# Substitutions in a nanobody against a thioesterase domain

The target is a thioesterase domain-containing protein from a Syntrophomonadaceae bacterium.

Target sequence: MRDIPVLKTTSINLKHLGVGNVGIEMMVAKEFENSRGVLHGGLIATLADTAMGLSMLTLDFRGVTLELNINYLAPVQIGAKLTAQGQVLHAGTNTLIAEASVYNDEQVLVAKSRGTFFRSKR

Starting nanobody, numbered sequentially rather than by an antibody scheme: QVQLVESGGGLVQAGGSLRLSCAASGIDLSQSITAWYRQDPGKQRALVARILVTGQTKYDDSVKGRFTISRDNAKNTVHLQMNSLKPEDTAVYYCNALDLLGMGEYWGQGTQVTVSS

Every structure and binding effect here is a computational prediction, not a measurement.

## Q31W and L98Y

Let's begin with the binder's Gln31, in CDR1, which rests against the target's Leu14, and Leu98, in CDR3, which rests against the target's Arg62. With both made aromatic, predicted binding is essentially unchanged, so we keep the starting sequence as parent. Trp31 meets the same leucine, Tyr98 only grazes the target's Leu57, and the binder's Ile33 loses its packing there. The added bulk seems to buy little.

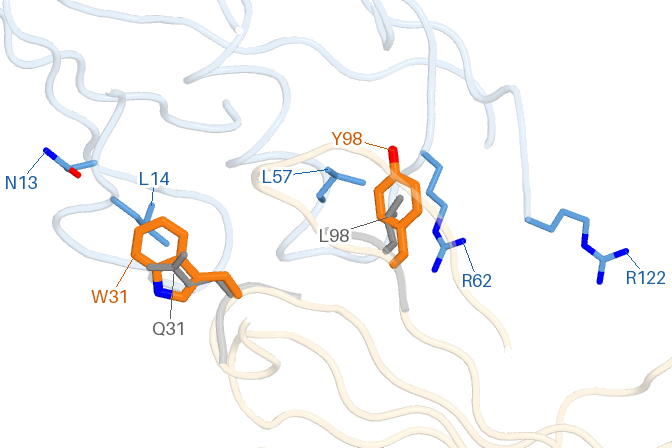
Q31W and L98Y near target Leu14, Leu57 and Arg62, with old side chains gray, new ones orange and target residues blue. Each close-up shows one of several predicted models, with close polar atoms joined by dashes; the description keeps to bonds found in a majority of the models.

## L52I and L101P

In CDR2, Leu52 lies against the target's Asp60, while Leu101 in CDR3 brushes the target's Ile12, Leu14 and Leu54. This design ranks lower and is set aside. It has no reliable pose to inspect, though proline could distort the loop, or isoleucine's branching could fit poorly.

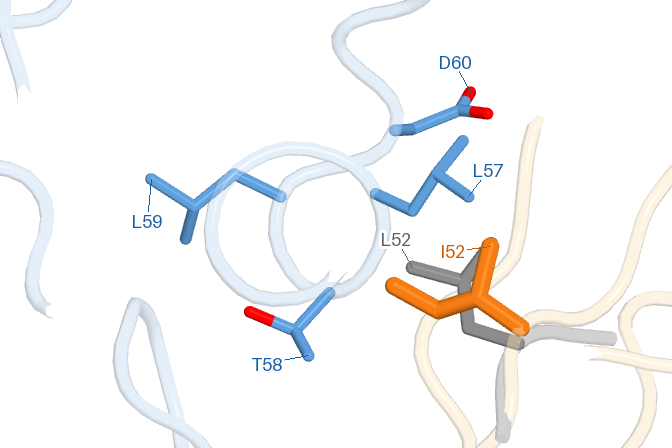
L52I beside target Leu57, Thr58, Leu59 and Asp60.

## T54V and L98F

The binder's Thr54, in CDR2, lightly touches the target's Gly18 and Thr58, and Leu98 meets the target's Arg62. The design is predicted to bind more tightly and becomes the parent sequence. Val54 settles against the target's Gly18 and Val19, and Phe98 takes over from Ile33 on the target's Leu57. Valine has threonine's shape with a methyl replacing the hydroxyl, which plausibly suits this nonpolar spot, but either substitution could be responsible.

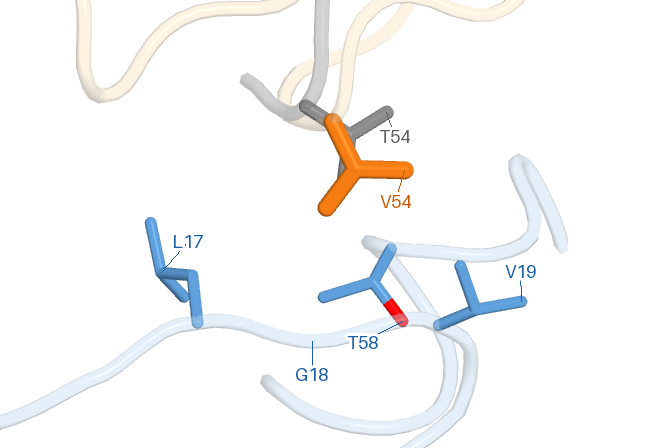
T54V among target Leu17, Gly18, Val19 and Thr58.

## R50K and F98W

Arg50, in CDR2, forms a salt bridge with the target's Asp60, close to the like charge of its Arg62. Phe98 covers the target's Leu57. These substitutions are expected to hurt, and we drop them. Lys50 keeps the bridge, while Trp98 leans on Arg62 instead of Leu57. Giving up that hydrophobic contact may be the cost, although lysine also offers fewer hydrogen bonds than arginine.

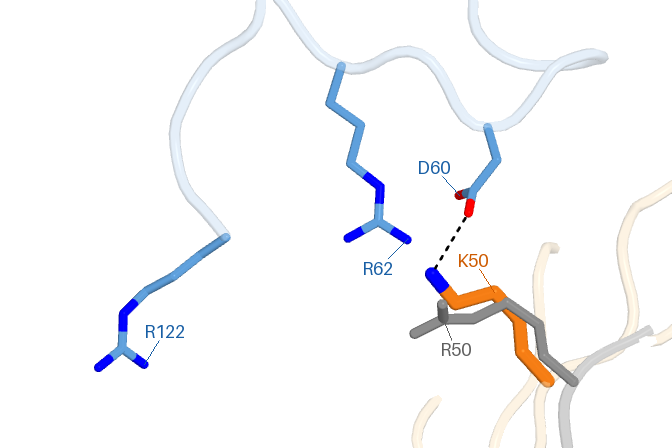
R50K with target Asp60, Arg62 and Arg122.

## V53K and L100A

Here are two hydrophobic contacts: Val53 in CDR2 against the target's Leu17, and Leu100 in CDR3 against the target's Leu54 and Leu57. Predicted binding is sharply reduced, and the parent stays. The binder cannot be placed with confidence. Presumably a charge beside a leucine, a side chain too short to reach its partners, or both are to blame.

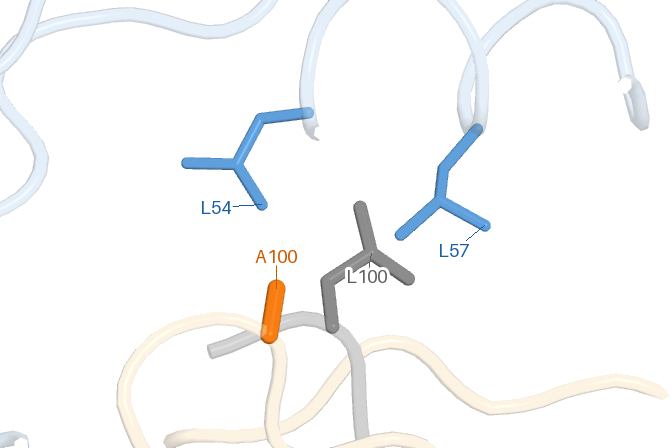
L100A next to target Leu54 and Leu57.

## I33T and G104V

In the parent, CDR1's Ile33 only skims the target's Leu57, Asp60 and Arg62, and CDR3's Gly104 has no consistent partner. This design ranks higher, so we carry both substitutions forward.

Thr33 still only skims Asp60 and Arg62, and Val104 makes no lasting contact. Look elsewhere, though: the binder's Glu105 gains a salt bridge with Arg62, and Val53 moves from the target's Leu17 to its Thr58. The benefit may be indirect, through how the loops sit.

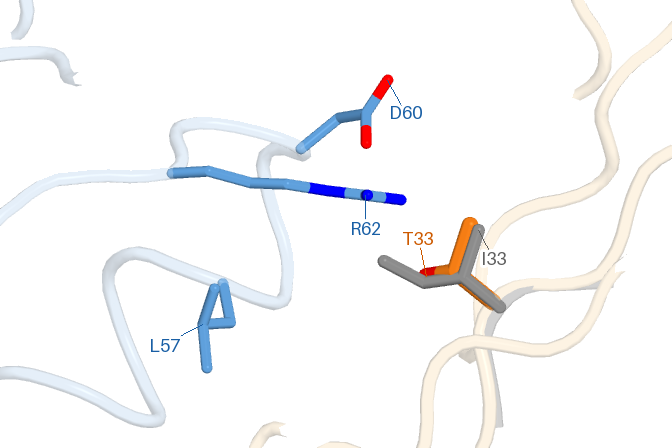
I33T near target Leu57, Asp60 and Arg62.

## L52A and F98K

Leu52 sits against the target's Asp60, and Phe98 now spans the target's Leu57 and Arg62. The design is predicted to bind far more weakly, and we discard it. No dependable pose emerges. Alanine likely removes useful packing, and lysine would bring a positive charge to a leucine and an arginine.

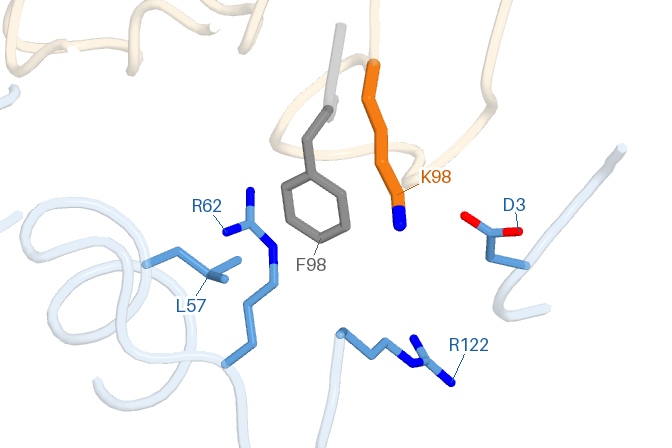
F98K with target Asp3, Leu57, Arg62 and Arg122.

## L52F and L100I

Now we enlarge Leu52, beside the target's Asp60, and move the branch point of Leu100, which contacts the target's Leu57. The pair ranks far lower and is not kept. The pose is too uncertain to read. A ring might crowd position 52, but this design alone cannot separate the two effects.

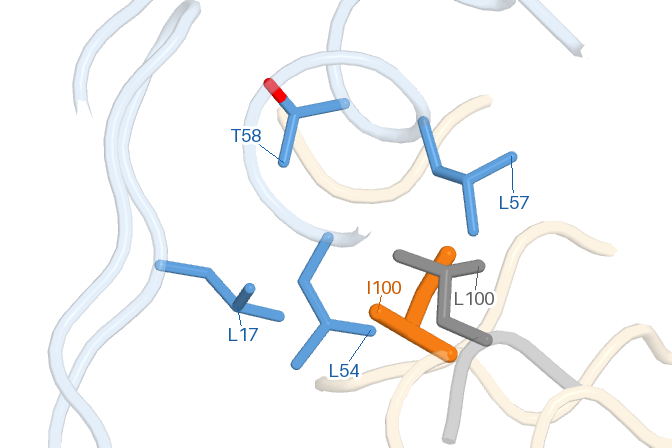
L100I among target Leu17, Leu54, Leu57 and Thr58.

## R50Y and F98E

Arg50 pairs with the target's Asp60 near the repelling Arg62, and Phe98 lies across that arginine and the target's Leu57. The substitutions are predicted to weaken binding greatly, so the parent stands.

The binder shifts. Tyr50 hydrogen-bonds to Asp60, Glu98 bridges to Arg62, and Val53, Val54 and Leu100 gain some packing. But the salt bridges from positions 50 and 105 are gone, along with the ring on Leu57. The new contacts apparently cannot replace them.

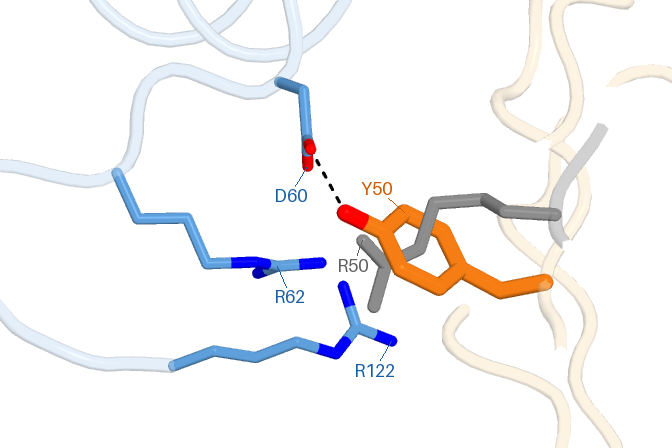
R50Y with target Asp60, Arg62 and Arg122.

## F98Y and L101D

Both positions are in CDR3: Phe98 against the target's Leu57 and Arg62, and Leu101 against its Leu14 and Leu54. We see a steep fall in predicted binding and keep neither change. There is no trustworthy pose, but a carboxylate between leucines is the natural suspect, since it would shed water without finding a partner. Tyrosine's hydroxyl may contribute too.

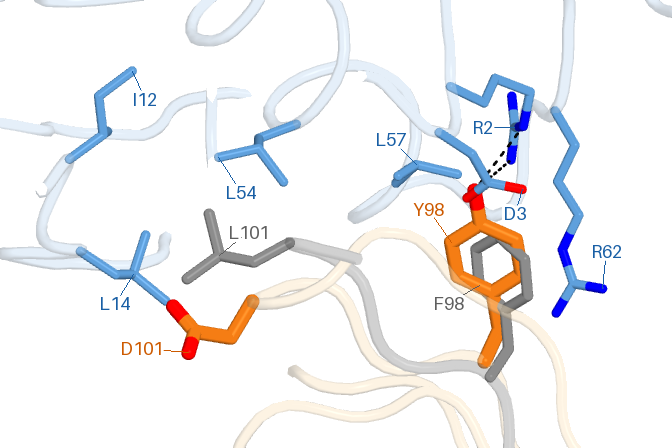
F98Y and L101D near target Leu14, Leu54, Leu57 and Arg62.

## F98W and E105Y

Phe98 touches the target's Leu57 and Arg62, and Glu105, also in CDR3, forms a salt bridge with that arginine. This combination is expected to hurt badly and is dropped. The modelled placement is unreliable. Tyrosine cannot supply the negative charge, and tryptophan has already appeared at 98 in a lower-ranking design, so both may matter.

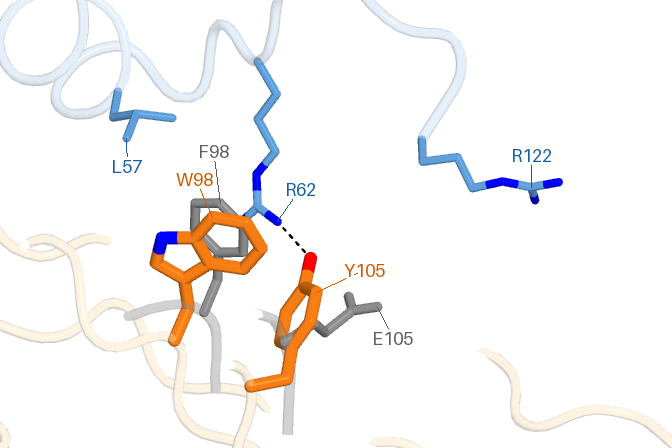
F98W and E105Y beside target Leu57, Arg62 and Arg122.

## L52S and L101I

Leu52 meets the target's Asp60, and Leu101 meets the target's Leu14 and Leu54. The design ranks far below the parent, which we retain. The binder finds no convincing position. Serine may be too small to fill leucine's space, and isoleucine, though equally greasy, is differently shaped.

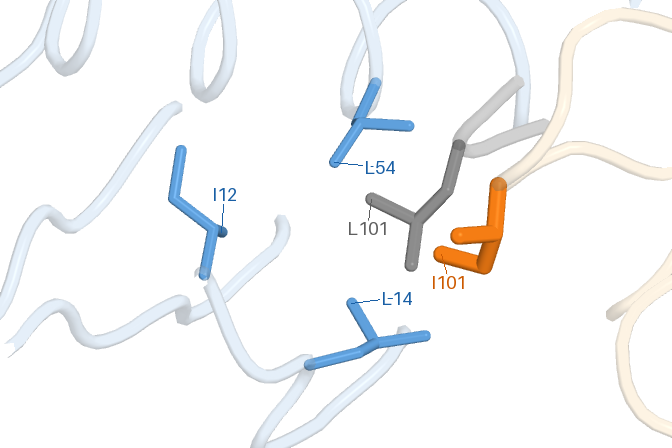
L101I with target Ile12, Leu14 and Leu54.

## L100I and G102S

Leu100 contacts the target's Leu57, while nearby Gly102 has no regular contact. Predicted binding is improved, and this becomes the parent sequence.

Ile100 reaches the target's Leu54 as well as Leu57, and the binder's Val54 adds the target's Thr58. Ser102 has no stable partner but might restrain the loop. Isoleucine can evidently fit here, which suggests that Phe52 was the trouble when L100I appeared earlier, although that design also lacked Ser102.

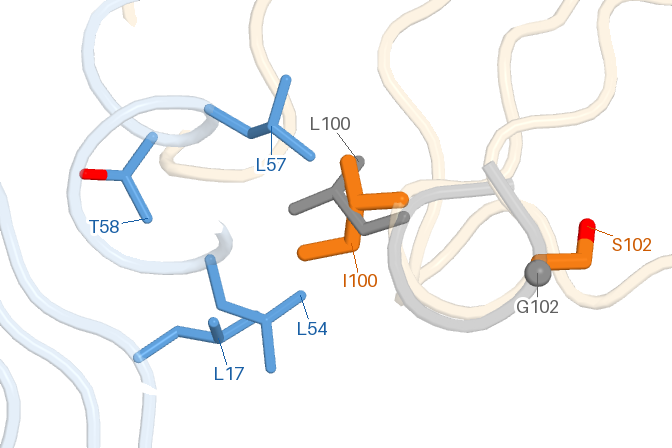
L100I and G102S near target Leu17, Leu54, Leu57 and Thr58.

## Q31F and I100Y

Gln31 rests on the target's Leu14, and Ile100 on its Leu54 and Leu57. With rings at both positions, the design is predicted to bind much more weakly and is set aside.

Tyr100 reaches the target's Leu17, Leu54, Leu57 and Thr58, even hydrogen-bonding to the backbone of the last two. Yet the pose moves: Phe31 only grazes the target, Val53 trades the target's Thr58 for Leu17, and Val54 loses Gly18 and Thr58. A bulky residue may gain contacts by displacing its neighbors.

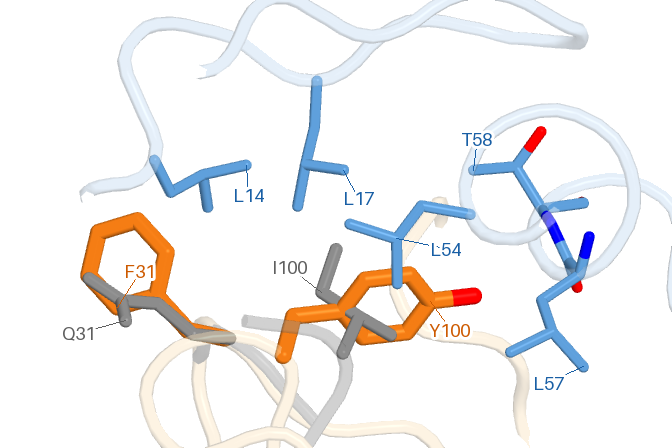
I100Y and Q31F near target Leu14, Leu17, Leu54, Leu57 and Thr58, with the old binder laid onto the new pose.

## T33S and L52N

Thr33 sits lightly by the target's Asp60 and Arg62, and Leu52 presses against that aspartate. This design ranks lower, leaving the parent in place. Ser33 just brushes Asp60. Asn52 hydrogen-bonds to Asp60 and the target's Thr58 backbone, but the binder's Lys58 loses its salt bridge to Asp60. The new bonds may not repay that loss and the cost of shedding water.

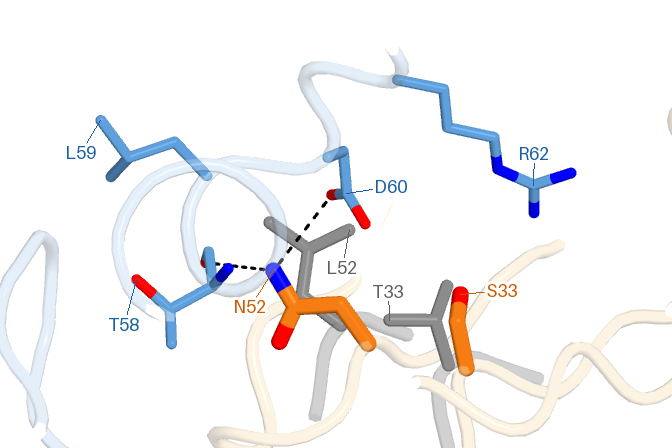
L52N and T33S beside target Thr58, Leu59, Asp60 and Arg62.

## Q31Y and Q56R

Gln31 contacts the target's Leu14, and Gln56, in CDR2, just reaches the target's Val19. Predicted binding is about the same, so the parent remains. Tyr31 adds the target's Leu17, while Arg56 stays peripheral. Leu52 gains the target's Leu59, but Leu101 loses its Leu54, so gains and losses perhaps cancel.

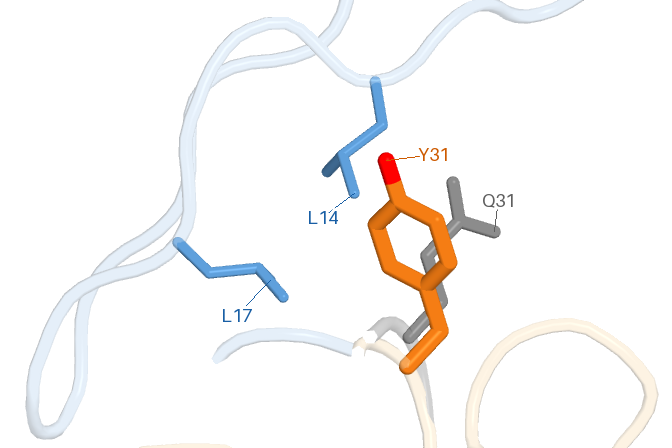
Q31Y with target Leu14 and Leu17.

## What this target wants

The best design carries I33T, T54V, L98F, L100I, G102S and G104V. It ranks far above the start, and its interface is predicted with confidence.

Final sequence: QVQLVESGGGLVQAGGSLRLSCAASGIDLSQSTTAWYRQDPGKQRALVARILVVGQTKYDDSVKGRFTISRDNAKNTVHLQMNSLKPEDTAVYYCNAFDILSMVEYWGQGTQVTVSS

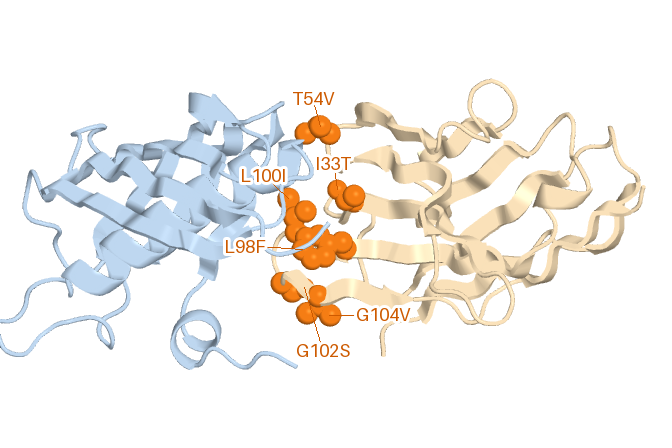
The final complex, with the target pale blue, the binder pale orange and side chains that differ from the start as orange spheres.

The predictions favor closely fitting hydrophobic side chains. In CDR3, Phe98, Ile100 and Leu101 cover the target's helical Leu54 and Leu57. In CDR2, Val53 meets the target's Thr58, and Val54 lies against its Leu17, Gly18, Val19 and Thr58. Leucine is favored at 52, where every design with a replacement ranks lower.

They also favor complementary charges: the binder's Arg50 and Lys58 for the target's Asp60, and Glu105 for its Arg62. Gln31 touches the target's Leu14, and designs with rings there show no predicted gain. Thr33, Ser102 and Val104 may help indirectly.

Since substitutions come in pairs, individual credit remains uncertain. Still, the predictions argue against charges at the hydrophobic positions, against shrinking or enlarging the residues at 52 and 100, and against trading away salt bridges for new hydrogen bonds.